The binder covered a largely helical surface of a flavin reductase from Micromonosporaceae, where aliphatic and aromatic side chains lay among charged residues and flanking loops. It was a helical minibinder of 72 residues. All structures and changes in binding described here were predicted by a computational model, and none was observed experimentally.

Target sequence: MTSDGTFSAGTARLASPEHLPMRPLWLCRVCGQPWPCGRARLVLVTEYRDDPMSLFLYLAGLLHEAIDDLYQLNPSSTGAVRELFDRFLGWPARRHGVTGPTTQG

Starting binder sequence: MSERKIEKIKRVARKELKNVRDKPKEYRPGLVKLLLFNFEAFKAFAKNEEDLKIIKDIEKETLKELKKILAQ

Co-folded model of the target and the binder:
Amino acid sequence: MTSDGTFSAGTARLASPEHLPMRPLWLCRVCGQPWPCGRARLVLVTEYRDDPMSLFLYLAGLLHEAIDDLYQLNPSSTGAVRELFDRFLGWPARRHGVTGPTTQG
Amino acid sequence: MSERKIEKIKRVARKELKNVRDKPKEYRPGLVKLLLFNFEAFKAFAKNEEDLKIIKDIEKETLKELKKILAQ
Repeated sequence: MTSDGTFSAGTARLASPEHLPMRPLWLCRVCGQPWPCGRARLVLVTEYRDDPMSLFLYLAGLLHEAIDDLYQLNPSSTGAVRELFDRFLGWPARRHGVTGPTTQG
Repeated sequence: MSERKIEKIKRVARKELKNVRDKPKEYRPGLVKLLLFNFEAFKAFAKNEEDLKIIKDIEKETLKELKKILAQ
């Protein structure tokens, strides 16, 4: 039983389920999709709408945690670093016209 | 740009350098590309010339350290 007397049931959503990552697989703990899922992306874009640099910094930090988790799970999985990179940083970069070095070949 | 955000950029750069140093060498090409991409993104997000200059200075120092790590 989770007891948290400071939050009301019903319409109070401050402590409601959030589309947050579940480590070490980095799946969304609400919908099970790879994190950041579509809902997480919408929340992040809205929260950081006036400060895209801070969004990028936040996601870059989490990307390095995800790379560490991947390494621990499978040290030979160097190709998956590219997938994590695209998943965490590709979409916010494209919103601001930033093209990654690997995209240009 | 606030000193807090400058510190966050420097912290990301230090993490990137640490990963290049500490991960197996097979990871280095991807981690180096990530480091370079991150600085291009920081520069693109700069709101004015003052912020851009600060980011370019951090980039210069970070690349200097990267070259030392890769030469080891």

The binder's first helix ran past Met53, Leu57 and His64 of the target, and the following loop reached the target's Asp68 and Tyr71. Its second helix lay across a stretch of the target that included Val81, Phe85 and Phe56. Each design was built on the current lead, initially the starting sequence, and compared with it.

The first design, with glutamate in place of Leu31 and arginine in place of Lys33, was predicted to weaken binding. Position 31 only grazed the target's Ile67 with either side chain. Lys33 had lacked a stable partner, whereas Arg33 approached the target's Arg82. Repulsion between these positive charges was a plausible cost, though it could not be separated from the effect of Glu31.

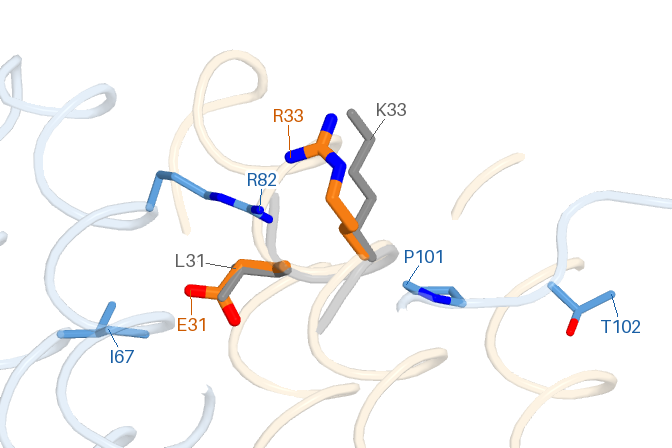
Arginine in place of Lys33 and glutamate in place of Leu31, with old side chains in gray, new ones in orange and target residues, including Ile67 and Arg82, in blue. Here and below, any dashes link polar atoms that lie close in one sampled model; some don't hold up in repeat predictions, and the text doesn't count them.

With phenylalanine in place of Pro24, serine in place of Tyr27 and tyrosine in place of Lys47, predicted affinity decreased. Tyr27, on the second helix, had rested against the target's Tyr71, Thr78 and Val81 and hydrogen-bonded to the backbone of its Pro75. The small serine scarcely reached Thr78. This loss probably outweighed the broader contact made by Phe24, while position 47 stayed off the interface.

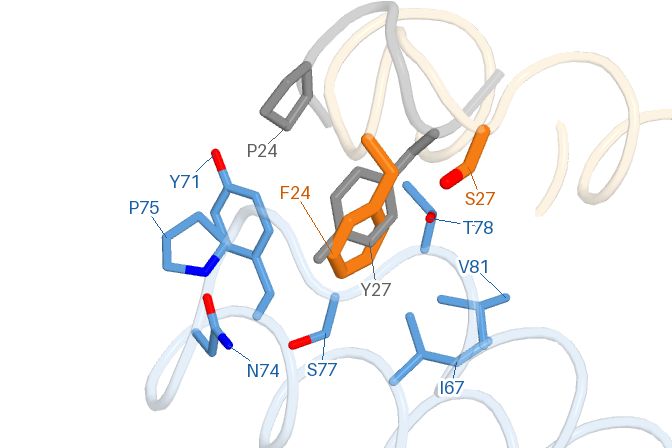
Serine in place of Tyr27 and phenylalanine in place of Pro24, with the target's Tyr71, Pro75, Thr78 and Val81.

Combining phenylalanine in place of Glu16, leucine in place of Glu26 and tyrosine in place of Phe37 was predicted to be deleterious. Each position kept its partners, so the contacts did not explain the result. One possibility was that the hydroxyl of Tyr37 was poorly accommodated among the target's nonpolar Phe56, Phe85, Leu89, Ala93 and Val98.

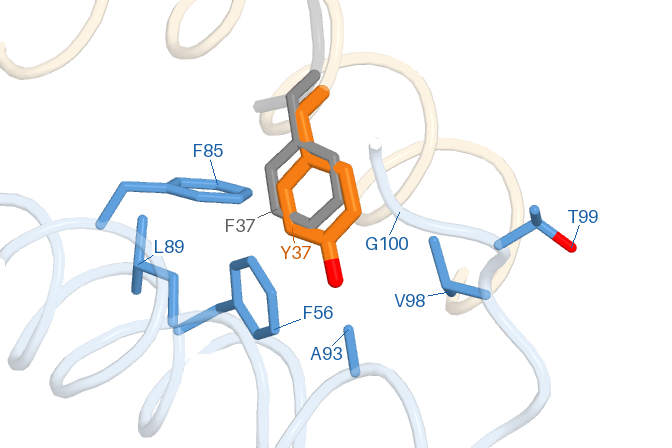
Tyrosine in place of Phe37, with the target's Phe56, Phe85, Leu89, Ala93 and Val98.

Alanine in place of Lys8 together with valine in place of Gly30 was predicted to strengthen binding greatly, and this design became the current lead. Position 8 touched the target's Leu57 before and after. Gly30 had made no lasting contact, but Val30 settled against the target's Val81 and Arg82. Filling this space beside the second helix seemed the likelier source of the gain, although neither change was tested alone.

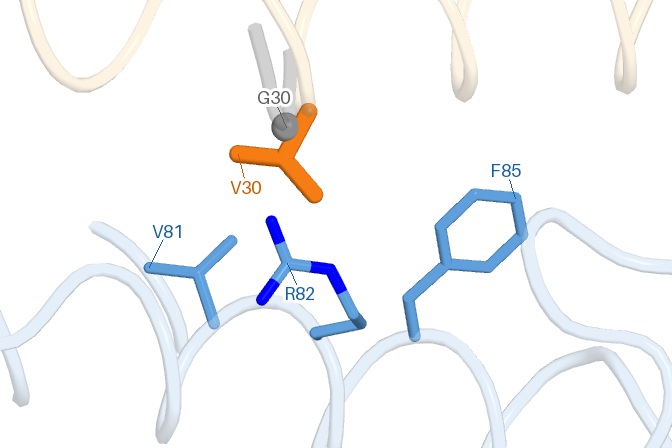
Valine in place of Gly30, with the target's Val81, Arg82 and Phe85.

Methionine in place of Leu34 was predicted to be neutral and was not kept. It preserved the contacts with the target's Leu63 and Phe85 and also reached Ile67, suggesting that either nonpolar side chain served this patch adequately.

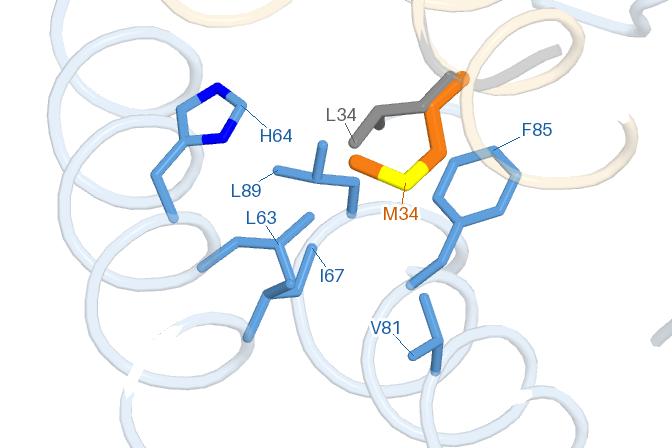
Methionine in place of Leu34, with the target's Leu63, Ile67 and Phe85.

The next design had alanine in place of Met1, leucine in place of Ile9 and aspartate in place of Phe42, and its predicted affinity decreased sharply. All three positions lost their hold on the target patch formed by Met53, Phe56 and Leu57. The binder shifted, and its Lys5 no longer formed a salt bridge with the target's Asp51. A carboxylate was probably a poor substitute for an aromatic ring on so hydrophobic a surface, though the other changes may have contributed.

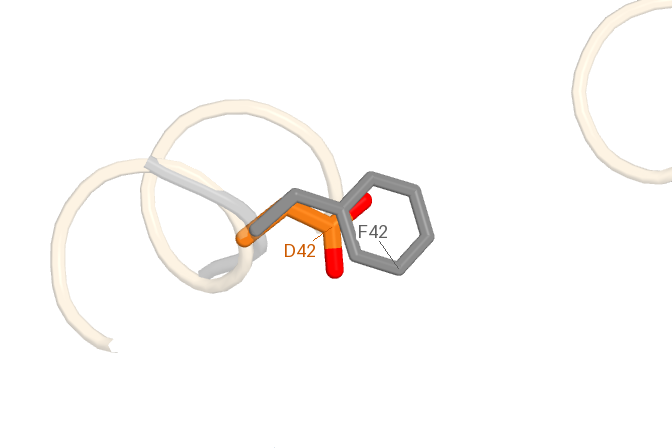
Aspartate in place of Phe42, with the previous binder superimposed on the new pose.

Glutamine in place of Lys23, paired with valine in place of Phe42, was predicted to be strongly deleterious. In the binder's loop, the salt bridge to the target's Asp68 gave way to a hydrogen bond. Val42 touched the target's Met53 and Phe56 but missed Leu57, and contacts along the first helix rearranged, with the binder's Lys15 moving from Asp68 to Glu65 on the target. Either the smaller side chain or the lost charge could have been responsible.

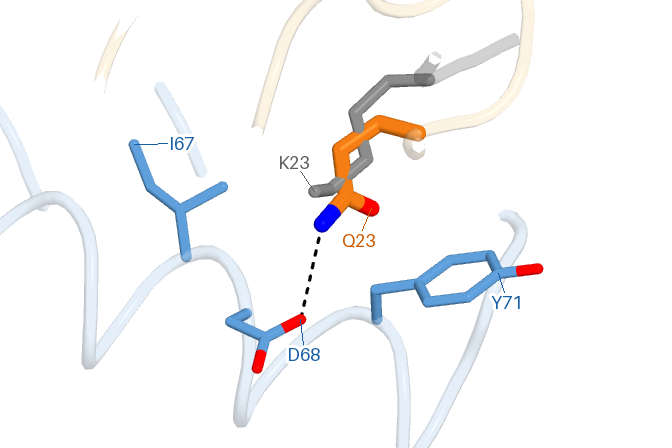
Glutamine in place of Lys23, with the target's Ile67, Asp68 and Tyr71.

Methionine in place of Phe45 increased predicted affinity and was carried into the current lead. Both side chains met the target's Pro52, Met53, Phe56 and His96, so the gain belonged to this change but was not explained by new partners. A flexible chain may have fitted this site more comfortably than a rigid ring.

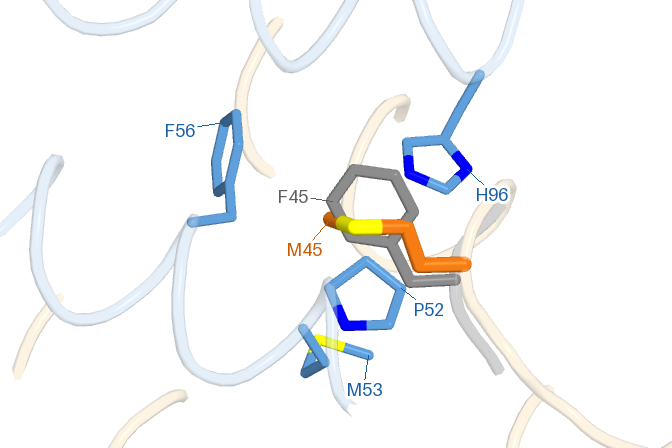
Methionine in place of Phe45, with the target's Pro52, Met53, Phe56 and His96.

Alanine in place of Pro24 and glutamate in place of Lys47 left predicted affinity about the same, and the current lead stood. Where proline had leaned on the target's Tyr71, Ala24 made a hydrogen bond to it through its own backbone, perhaps an even trade. Position 47 gave up only a marginal contact with the target's Asp50.

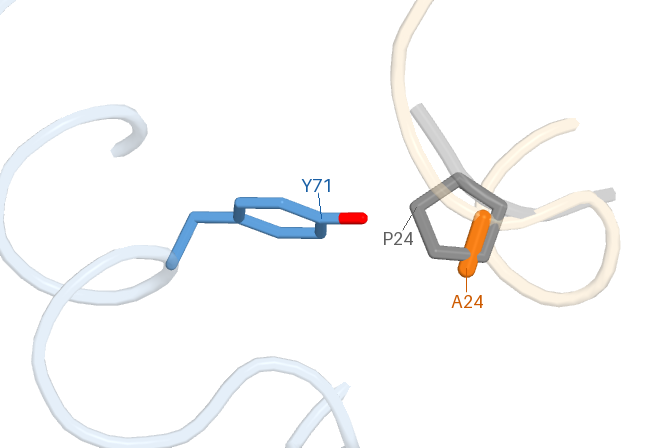
Alanine in place of Pro24, with the target's Tyr71.

A design with leucine in place of Lys23 and isoleucine in place of Thr62 was predicted to be neutral and was set aside. Leu23 stayed against the target's Tyr71 but could not pair with Asp68, and position 62, on the third helix, made no sustained contact. The salt bridge from Lys23 thus appeared dispensable, which pointed to Val42 as the likelier liability in the design containing Gln23.

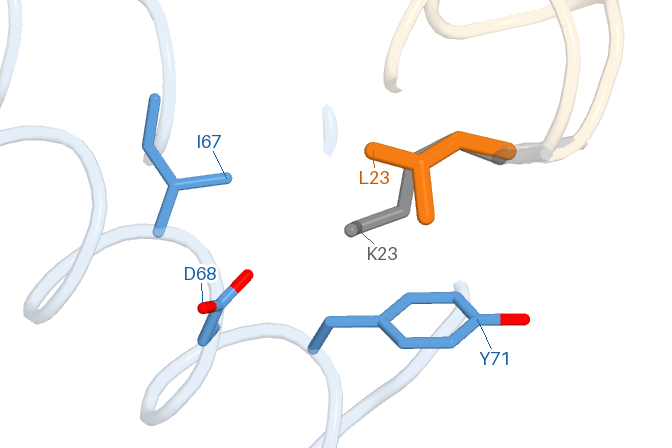
Leucine in place of Lys23, with the target's Ile67, Asp68 and Tyr71.

Arginine in place of Tyr27, arginine in place of Lys33 and aspartate in place of Glu40 were together predicted to weaken binding greatly. Arg27 gained a salt bridge with the target's Asp68 and still touched Tyr71, but abandoned Pro75, Thr78 and Val81. Arg33, like the lysine in the current lead, lay near the target's Arg82, and position 40 remained peripheral. As with serine, losing the tyrosine's packing and hydrogen bond was the probable cost.

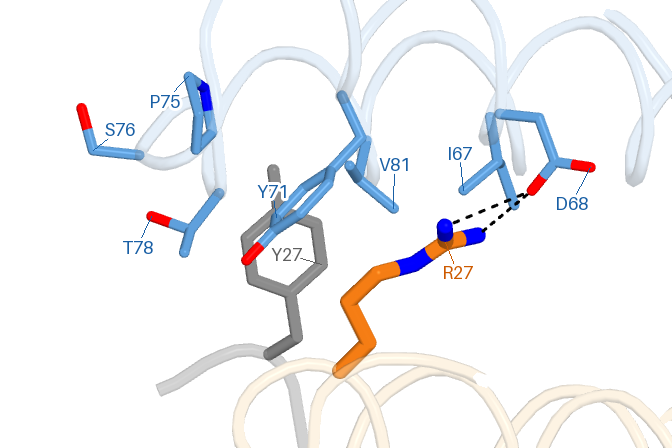
Arginine in place of Tyr27, with the target's Asp68, Tyr71, Pro75, Thr78 and Val81.

The combination of aspartate in place of Glu16, glutamate in place of Lys33 and tyrosine in place of Phe42 was predicted to be beneficial and became the current lead. Asp16 hydrogen-bonded to the target's His64, which Glu16 had simply rested against. Glu33 turned a like-charge encounter with the target's Arg82 into a salt bridge. Tyr42 kept a ring on the target's Phe56 and Leu57, though it lost Met53. The charge reversal offered an explanation consistent with both Arg33 designs, but its contribution was not isolated.

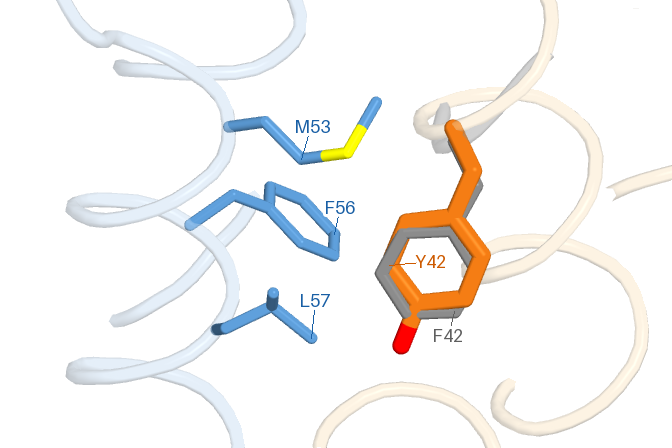
Tyrosine in place of Phe42, with the target's Met53, Phe56 and Leu57.

With methionine in place of Ile9, predicted affinity was essentially unchanged, and isoleucine was retained. Ile9 had sat against the target's Leu57, whereas methionine only brushed Met53 and Leu57, implying some tolerance for looser packing on this part of the first helix.

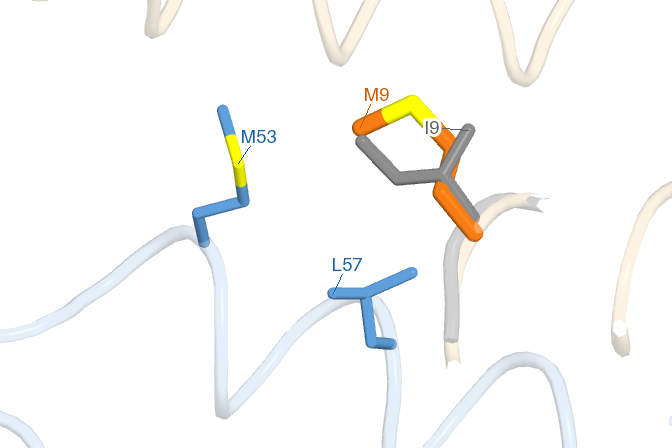
Methionine in place of Ile9, with the target's Met53 and Leu57.

Arginine in place of Glu40, with isoleucine in place of Thr62, was predicted to be neutral, and neither was adopted. Glu40 had hardly reached the target's Val98, while Arg40 hydrogen-bonded to the backbone of its Thr99. Such a bond at the rim may have gained little over bonding to water. Position 62 again stayed clear of the target.

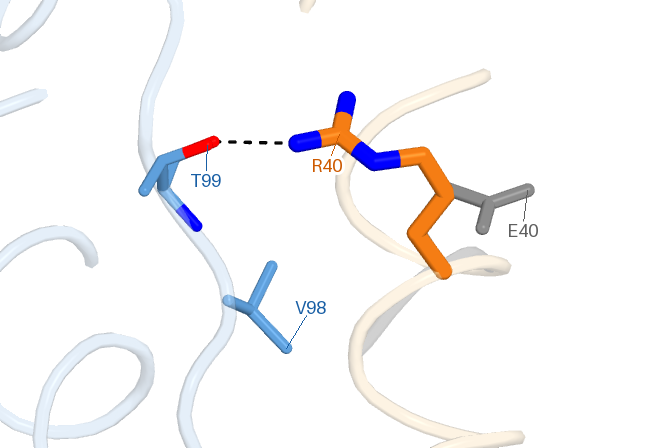
Arginine in place of Glu40, with the target's Val98 and Thr99.

Isoleucine in place of Met45 made no appreciable difference to predicted binding, so methionine stayed. The target's Pro52, Met53, Phe56 and His96 remained its partners. Since branched isoleucine served about as well, the earlier advantage over phenylalanine may have reflected smaller size more than flexibility.

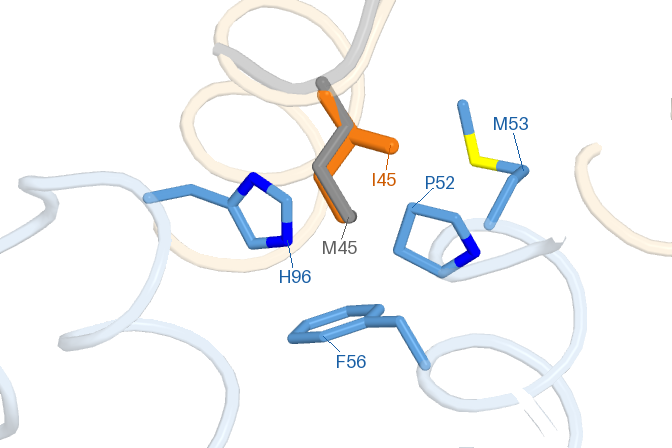
Isoleucine in place of Met45, with the target's Pro52, Met53, Phe56 and His96.

Lysine in place of Glu26 was predicted to be neutral and was not taken forward. It maintained contact with the target's Thr78 and added Ser76. Both partners were uncharged, which may explain the indifference to a charge reversal at the start of the second helix.

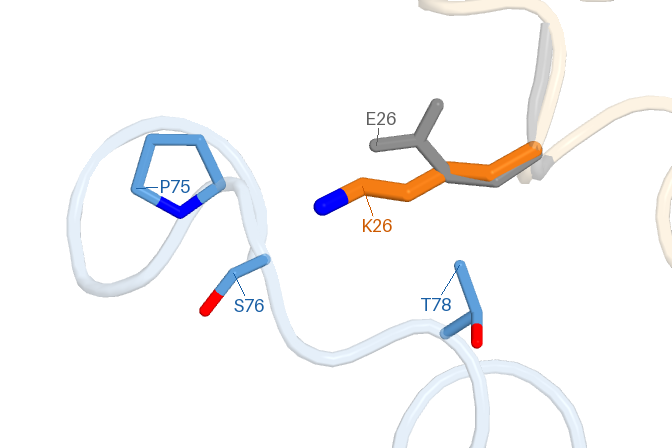
Lysine in place of Glu26, with the target's Pro75, Ser76 and Thr78.

The best design overall carried Ala8, Asp16, Val30, Glu33, Tyr42 and Met45. It was predicted to bind far more strongly than the starting binder, and its interface was modelled with confidence.

Final binder sequence: MSERKIEAIKRVARKDLKNVRDKPKEYRPVLVELLLFNFEAYKAMAKNEEDLKIIKDIEKETLKELKKILAQ

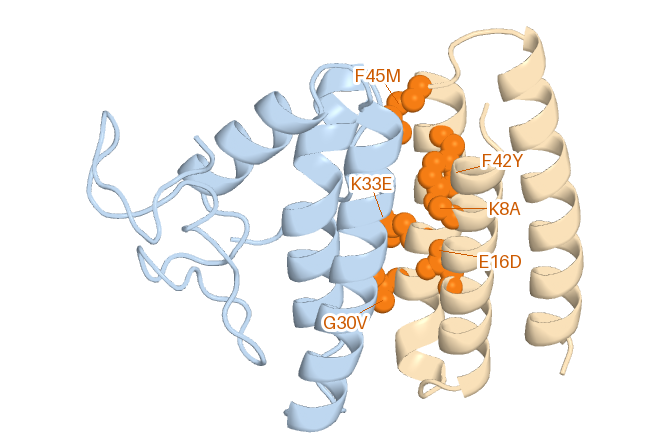
The final complex, with the target in pale blue, the binder in pale orange and the side chains that differ from the start as orange spheres.

Taken together, the predictions favored a binder whose second helix presented a continuous, mostly nonpolar face to the target. This meant tyrosine at position 27 against the target's Tyr71 and Pro75, valine at 30 against its Val81, and leucine or methionine at 34 against its Leu63 and Phe85. Around the target's Phe56, they favored phenylalanine at 37, an aromatic ring at 42, and methionine or isoleucine at 45. Acidic residues at binder positions 16 and 33 complemented the target's His64 and Arg82, while positions 9, 23, 24, 26 and 40 each tolerated some variation. The predictions argued against serine or arginine at 27, glycine at 30, a positive charge at 33, aspartate or valine at 42, and phenylalanine at 45. Of these cautions, only the last rested on an isolated change, and the others were inferred from changes made in combination.